# Fitting a minibinder to a DUF4160 protein

The surface covered by this binder centred on one helix of the target, a DUF4160 domain-containing protein from Longimicrobium sp. Valines and alanines made a low hydrophobic patch there, bordered by charged side chains, a strand and a loop.

Target sequence: MPVIIREGSWRIWIHTDDHGRPHVHVYRRGARAKILLPTAGAPAGVLSRRAMTDRDAVAAVALVEVYAEELMSAWRRIHGLSETD

Starting binder, 92 residues: MSAEEELRREIEELKAQVKEIAKEIGMEEEYNVIDRFMEGASPSFVLYALSMFLSQAKGSSESAKAEALSFLRDAFQLYLNLKRKKEERKSQ

The predicted pose of the binder on its target:
């Protein structure tokens, strides 16, 4: 629900009812994507995208990678996870 | 073998493939610029970007390979610009 990151026209938020592997929703005007957060040994990746060019998808992934620590911390806080699992 | 060590090996393997394509089309200097940019990027983003390049460039024309390499350079430049902007915001 709340916007976690604002970067220019980009918005990133975490849905409170999402589950599974940590991921975020990235928006820019009419384009959107679900992007997996990077973990040790597993890079960020695009789960799905809509109305998004290849260039926009790369930009979205770059943004998520740059803010990965903040986004993972927010994911864990929102979903009540601890560092133990 | 650790997941981090496996990631590092995969990246080096992908770098070698990208470098060979750049040499094939006479753009090794462009690859050298990209290689320096990769030093400032997370391993996770490096893997993503190199994989994207290879999916676009393998089996394509020389001009398509050159375009893909230019796009790869742009991708790392964008990442580094975002990283710098984030760090500047934190220091103010």
């Amino acid at each position: 629900m709340p916007v976690i990151i604002r970067e220019g026209s980009w918005r990133i938020w975490i849905h409170t009812d999402d589950h599974g592997r940590p991921h975020v929703h990235v928006y820019r005007r009419g384009a959107r994507a679900k992007i997996l957060l990077p973990t040790a040994g597993a890079p960020a990746g695009v789960l799905s995208r809509r109305a998004m060019t290849d260039r926009d998808a790369v930009a979205a992934v770059a943004l998520v990678e740059v803010y990965a620590e903040e986004l993972m911390s927010a994911w864990r806080r929102i979903h009540g996870l601890s560092e133990t699992d | 073998m650790s997941a981090e060590e496996e990631l590092r090996r995969e990246i080096e393997e992908l770098k070698a493939q990208v470098k060979e394509i750049a040499k094939e089309i006479g753009m090794e200097e462009e690859y050298n610029v990209i290689d320096r940019f990769m030093e400032g990027a997370s391993p996770s983003f490096v893997l993503y970007a190199l994989s994207m390049f290879l999916s676009q460039a393998k089996g394509s024309s020389e001009s398509a390979k050159a375009e893909a390499l230019s796009f790869l350079r742009d991708a790392f430049q964008l990442y580094l610009n975002l990283k710098r902007k984030k760090e500047e915001r934190k220091s103010q």

The binder initially covered target Val58, Ala59, Val61, Ala62 and Val66 with its helices 3 and 4, and formed salt bridges to target Glu7, Arg55 and Glu70. All structures and binding changes here were computed rather than measured, reflecting how a structure prediction model rated each variant's interface. Each round mutated the best design so far, called the template, and was compared with it.

## The hydrophobic patch and its surroundings

Round 1 made p.Ile11Val in binder helix 1, and the variant scored above the start. Neither side chain had a steady contact with the target. Binder Phe71 gained packing against target Asp54, but the contacts did not explain how removing a methyl group outside the interface helped. Val11 was carried into the new template.

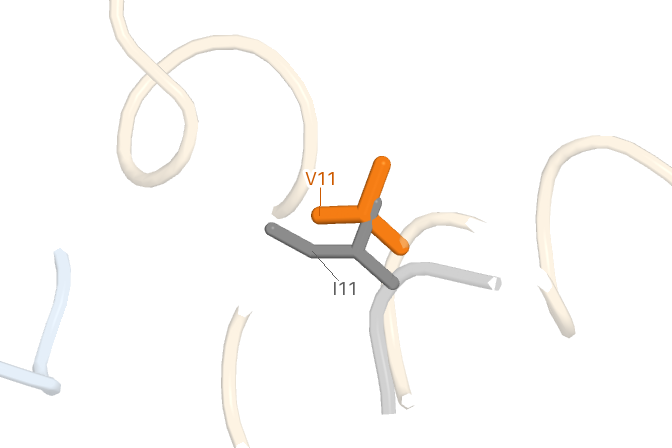
The p.Ile11Val site, with the old side chain gray and the new one orange; target residues, blue in close-ups, are too distant to appear here. The close-ups each come from a single predicted structure, whose polar contacts are dashed; the text follows the consensus of the predictions, so the two can differ.

Round 2 combined p.Glu4Gln, p.Ser42Asn and p.Tyr48Ile, and predicted binding was much weaker. In binder helix 3, Ile48 kept the tyrosine's contact with target Val61 and added Ala44. Position 4 lost a glancing contact with target Ala40, while loop position 42 still grazed target Glu65. Losing a broad aromatic ring may have mattered, but no mutation was isolated. The template stayed unchanged.

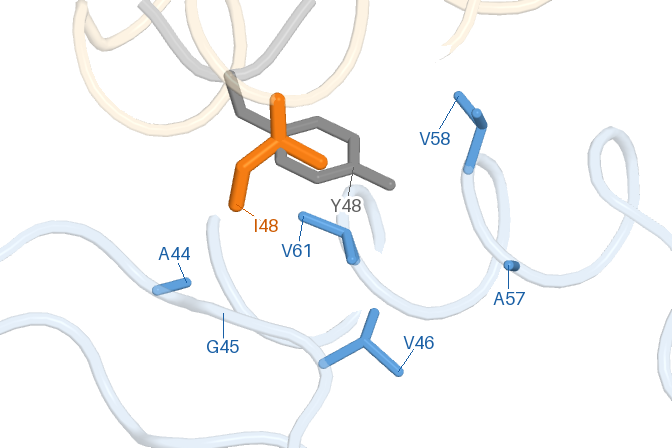
The p.Tyr48Ile mutation beside target Ala44, Val58 and Val61.

In round 3, p.Leu7Phe, p.Tyr48His and p.Met52Gln together were predicted to weaken binding. Binder position 7 switched from target Gly41 to Pro43, and His48 still met target Val61. Gln52 only brushed target Val58, which methionine had packed against. The two more polar side chains were plausibly poorer covers for valines, whose side chains offer no hydrogen bond in return for displaced water.

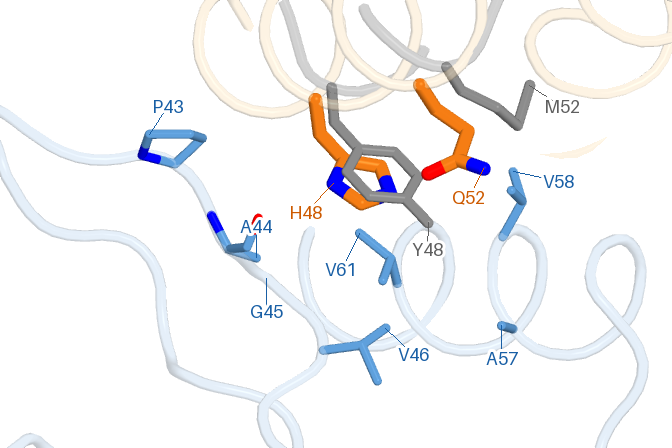
The p.Tyr48His and p.Met52Gln mutations with target Pro43, Val58 and Val61.

## Binder helix 4 and the charged rim

Round 4 introduced p.Leu78Arg, which scored below the template. Leucine had rested on target Ala59, whereas arginine brought a positive charge close to target Arg55. The salt bridge between binder Asp74 and that residue also disappeared. Repulsion and lost hydrophobic packing were the likely costs.

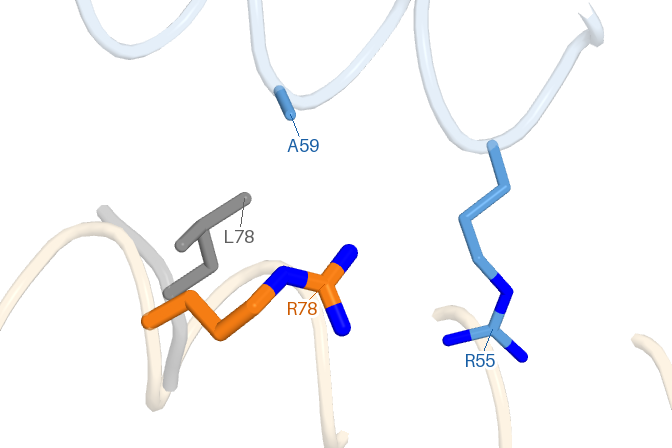
The p.Leu78Arg mutation near target Arg55 and Ala59.

The mutation in round 5, p.Lys85Arg, was predicted to be harmless but brought no gain and was not kept. Arginine turned a marginal contact with target Glu7 into a salt bridge. Such bridges often add little at an interface's edge, where water competes for both charges. Binder Phe71 also lost target Asp54, suggesting that this contact was either dispensable or compensated for.

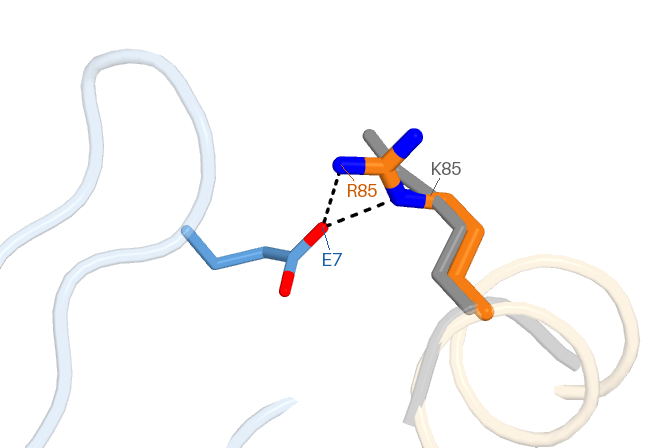
The p.Lys85Arg mutation opposite target Glu7.

Round 6 brought p.Leu7Tyr, p.Leu78Ala and p.Tyr79Phe, and scored far below the template. Binder Ala78 no longer reached target Ala59, and nearby Leu82 lost target Ala62. Phe79 retained target Ala62 and Val66 and added Glu65, while position 7 moved from target Gly41 to Pro43. A gap left by shortening Leu78 was a reasonable suspect, although the other mutations could have contributed.

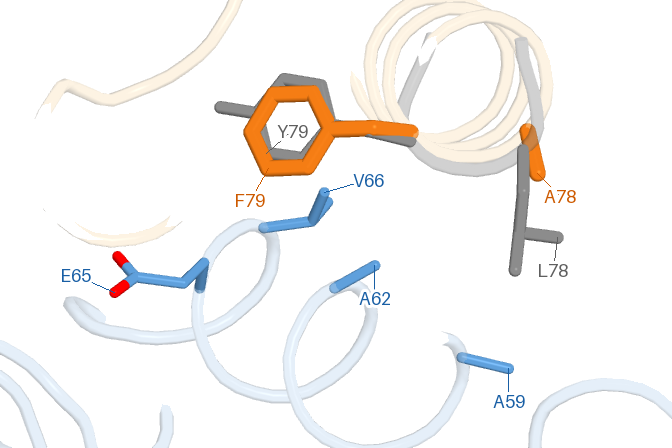
The p.Tyr79Phe and p.Leu78Ala mutations against target Ala59, Ala62, Glu65 and Val66.

## Along the target helix

Round 7 joined p.Ala3Ile, p.Phe45Arg and p.Asp74Ser, a set predicted to be very harmful. The binder could not be placed reliably, so its new contacts were unknown. In the template, Ala3 had skimmed target Ala40 and Gly41, Phe45 had covered target Val61, Ala62 and Glu65, and Asp74 had paired with target Arg55. Replacing a central ring with a charge while removing a salt bridge may have been too disruptive.

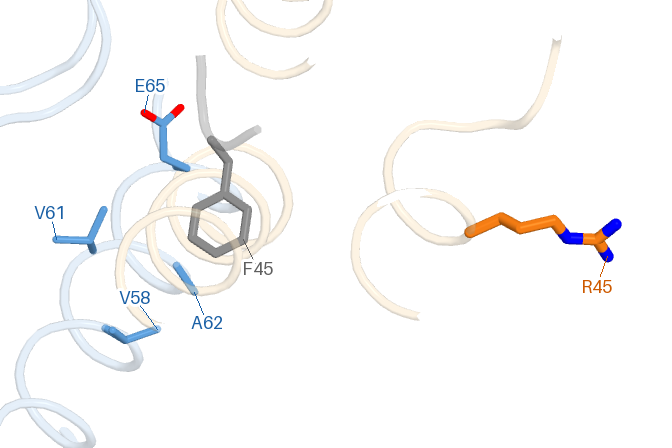
The p.Phe45Arg mutation, laid onto the template's pose, by target Val58, Val61, Ala62 and Glu65.

With p.Phe45Met alone in round 8, predicted binding was weaker. Methionine kept target Ala62 and Glu65 but lost Val61, and binder Phe71 left target Asp54. Hydrophobicity by itself seemed insufficient at this helix 3 position: a flat, rigid ring probably spanned the target's short side chains better than a flexible chain did.

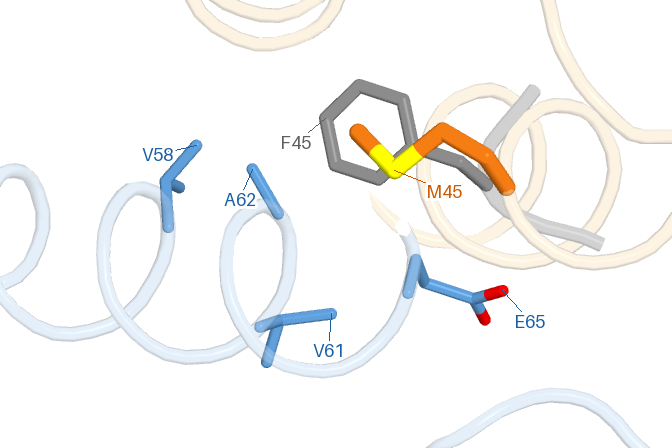
The p.Phe45Met mutation facing target Val58, Val61, Ala62 and Glu65.

Round 9 made p.Tyr79Leu, p.Arg89Tyr and p.Lys90Ile, all in binder helix 4, and was predicted to weaken binding greatly. Leu79 still contacted target Ala62 and Val66, and position 90 had no steady partner before or after. Tyr89, however, lost the arginine's salt bridge to target Glu7 and its hydrogen bond to target Tyr67. That was the most visible loss, though its cost could not be separated from the other changes.

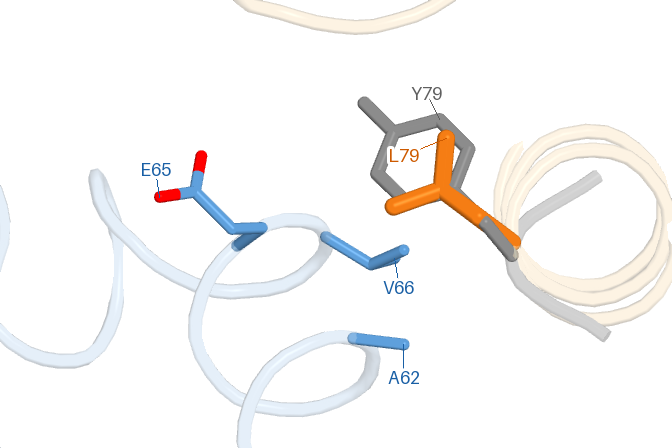
The p.Tyr79Leu mutation alongside target Ala62, Glu65 and Val66.

## The target loop from Pro38 to Ala44

Round 10 combined p.Glu4Leu, p.Ser44Gln and p.Asp74Leu, and was predicted to strengthen binding. In binder helix 3, Ser44 had touched target Pro43 and hydrogen bonded to Glu65. The longer Gln44 instead lay against target Pro38, Ala42 and Pro43 and hydrogen bonded to the backbone of Thr39 and Ala40. An amide can both donate and accept hydrogen bonds, which suits a loop whose small side chains leave the backbone accessible.

Binder Leu74 exchanged the salt bridge with target Arg55 for packing against it, and Leu4, like the glutamate, only grazed target Ala40. Binder Leu7 and Tyr48 also gained contacts with target Ala42 and Pro43, respectively. This round alone could not divide the credit, and all three mutations entered the template.

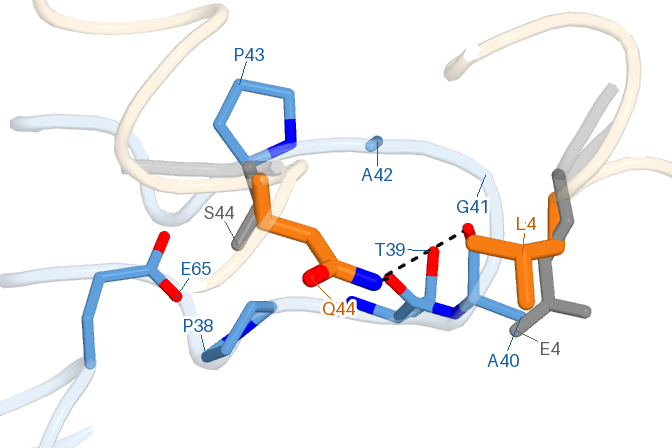
The p.Ser44Gln and p.Glu4Leu mutations with target Pro38 through Pro43 and Glu65.

In round 11, p.Gln44Ala scored far below the new template. Alanine retained only target Pro43 and gave up the hydrogen bonds to the loop's backbone. The recently gained contacts of binder Leu7 and Tyr48 vanished too, suggesting that glutamine helped seat its neighbours against the loop.

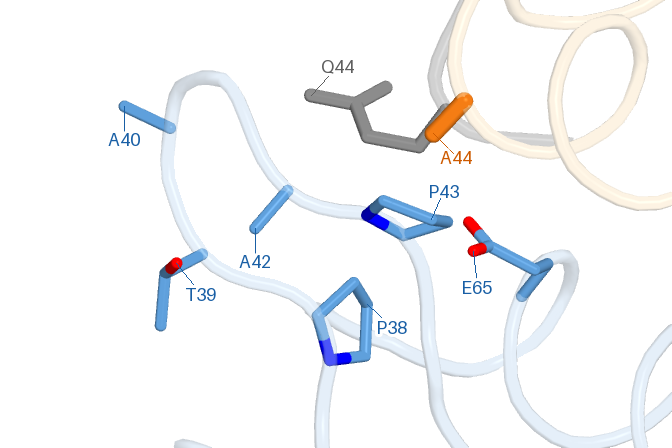
The p.Gln44Ala mutation near target Pro38, Thr39, Ala40, Ala42 and Pro43.

Round 12 restored the original residue with p.Gln44Ser, and predicted binding was weaker. Serine touched target Pro43 and recovered its hydrogen bond to Glu65, perhaps explaining why it cost less than alanine, but it did not bond to the loop's backbone. Because Leu4 and Leu74 remained, this comparison isolated a predicted benefit of Gln44.

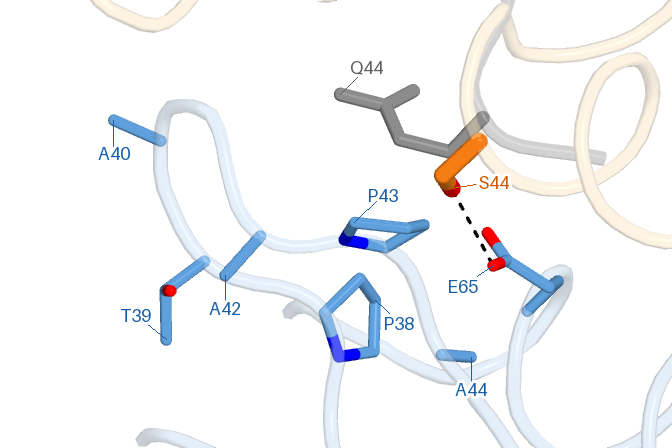
The p.Gln44Ser mutation with target Thr39, Ala40, Pro43 and Glu65.

Round 13 tried p.Leu7Ile, p.Ser60Ala and p.Asn81Lys, which together were predicted to be very harmful. No dependable arrangement of the complex emerged. Binder Leu7 had lain against target Gly41 and Ala42, whereas Ser60 in a loop and Asn81 in helix 4 had no lasting target contacts. Altered branching at position 7 or an effect on the binder's fold was possible, but the contacts did not explain so large a drop.

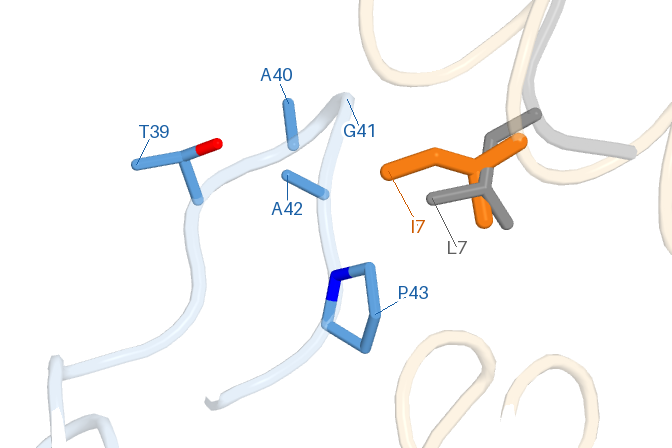
The p.Leu7Ile mutation, superimposed on the template's pose, beside target Thr39 through Pro43.

## Across the helix face and adjoining loop

Round 14's p.Phe45Val was predicted to weaken binding sharply. The variant had no trustworthy placement on the target. Valine is short, branched near the backbone and less favourable in helices, so it probably could not replace the ring over target Val61, Ala62 and Glu65. That reading also fitted the milder loss with the longer methionine.

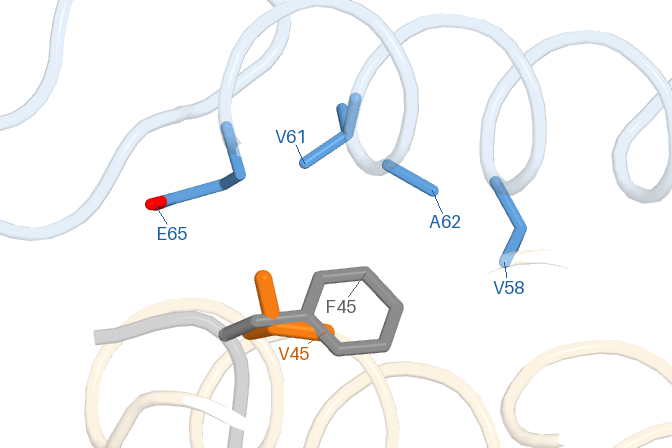
The p.Phe45Val mutation with target Val58, Val61, Ala62 and Glu65.

Round 15 made p.Leu78Phe and scored below the template. The ring kept target Ala59 and added Ala62, and some contacts formed elsewhere. However, binder Leu74 lost target Arg55, Phe71 lost target Asp54, and Tyr48 lost target Pro43. The extra bulk may have shifted the binder, gaining local packing at the expense of the wider fit.

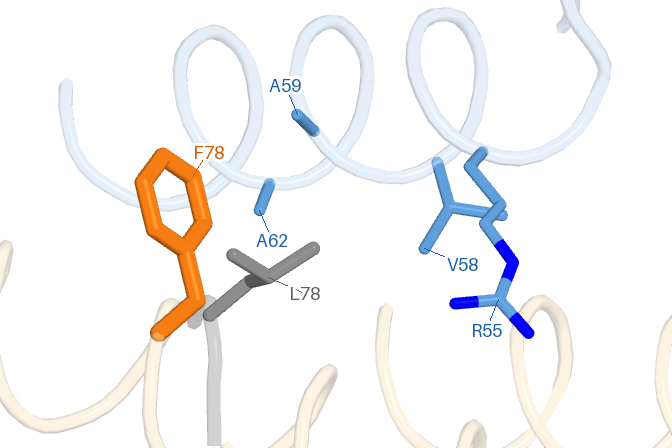
The p.Leu78Phe mutation among target Arg55, Val58, Ala59 and Ala62.

For p.Leu7Tyr, p.Gln44Met and p.Leu82Ser in round 16, predicted binding was much weaker. Binder Tyr7 made no steady contact, Met44 kept only target Pro43, and binder Leu47 and Tyr48 both lost that proline. Methionine has roughly glutamine's reach but lacks its amide. In helix 4, Ser82 hydrogen bonded to target Glu7 and touched Val66, but surrendered leucine's packing against target Ala62 and Leu63. Either region could have accounted for the drop.

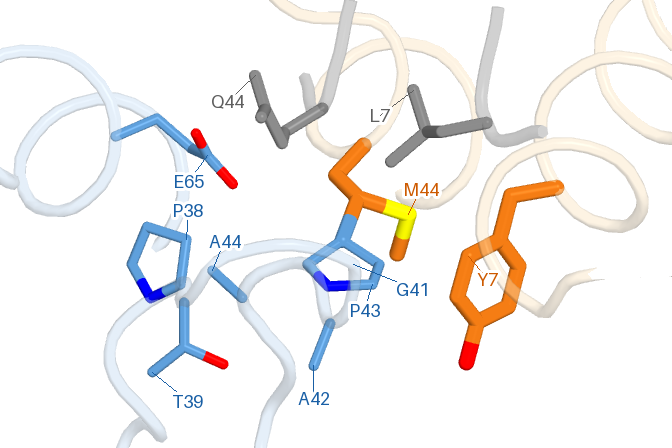
The p.Gln44Met and p.Leu7Tyr mutations by target Pro38, Gly41, Ala42 and Pro43.

Round 17 introduced p.Ala3Met, which scored about level with the template and was not retained. Both side chains, near the start of binder helix 1, merely skimmed target Ala40 and Gly41. The added length apparently found nothing further to pack against.

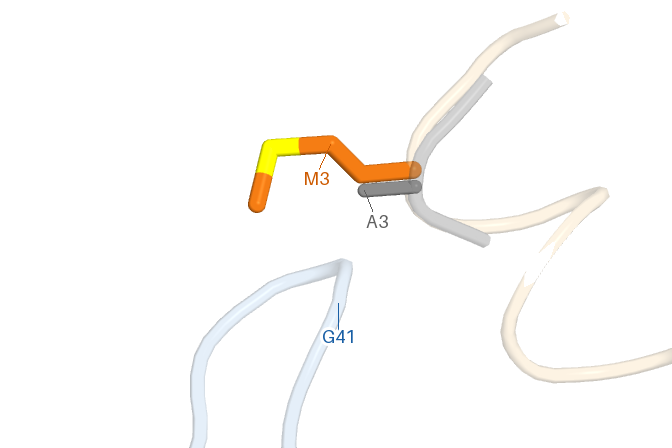
The p.Ala3Met mutation next to target Gly41.

Round 18 combined p.Ser42Ala, p.Phe71Ile and p.Leu78Met, and was predicted to be harmful. Binder Phe71 had spanned target Asp54, Arg55 and Val58, none of which Ile71 held. Ala42 lost a faint contact with target Glu65, while Met78 kept target Ala59 and added Val58. The missing ring offered the simplest explanation, though it was not tested alone.

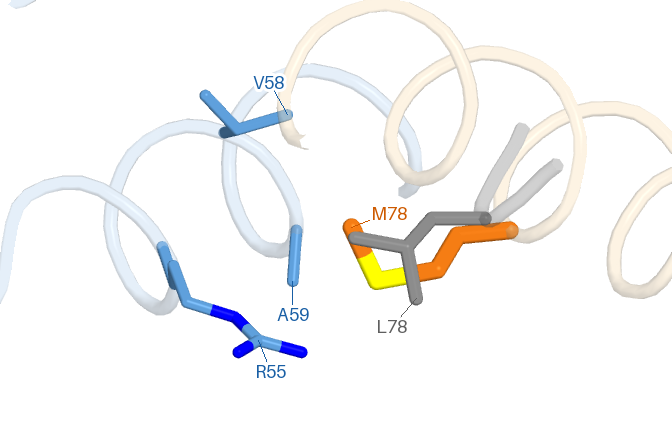
The p.Leu78Met mutation near target Arg55, Val58 and Ala59.

## The interface as a whole

The best design was the template from round 10. It carried p.Glu4Leu, p.Ile11Val, p.Ser44Gln and p.Asp74Leu, and scored far above the start, with a confidently predicted interface.

Final binder sequence: MSALEELRREVEELKAQVKEIAKEIGMEEEYNVIDRFMEGASPQFVLYALSMFLSQAKGSSESAKAEALSFLRLAFQLYLNLKRKKEERKSQ

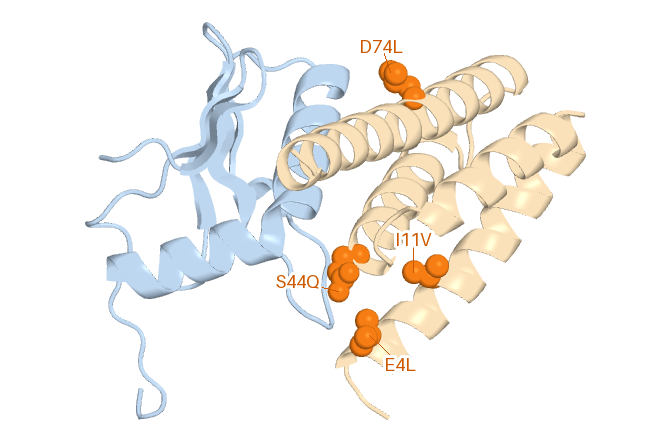
The final complex, with the target pale blue, the binder pale orange and side chains that differ from the start as orange spheres.

The predictions favoured a binder that covered the target helix with well-fitted hydrophobic side chains and hydrogen bonded to the adjoining loop's backbone. Single mutations gave the clearest support to three binder residues: Gln44, a long amide reaching target Thr39 and Ala40; Phe45, a ring across target Val61, Ala62 and Glu65; and Leu78, a medium-sized nonpolar side chain on target Ala59.

Combined mutations suggested, less firmly, keeping aromatic rings at binder positions 48, 71 and 79, hydrophobic Leu7, Met52 and Leu82, and Arg89 opposite target Glu7 and Tyr67. Binder Lys86 paired with target Glu70 but was never varied. The predictions argued against shortening Gln44, removing the Phe45 ring, or giving position 78 either a bulky ring or a positive charge beside target Arg55, and more tentatively against polar replacements over the target's valines and alanines.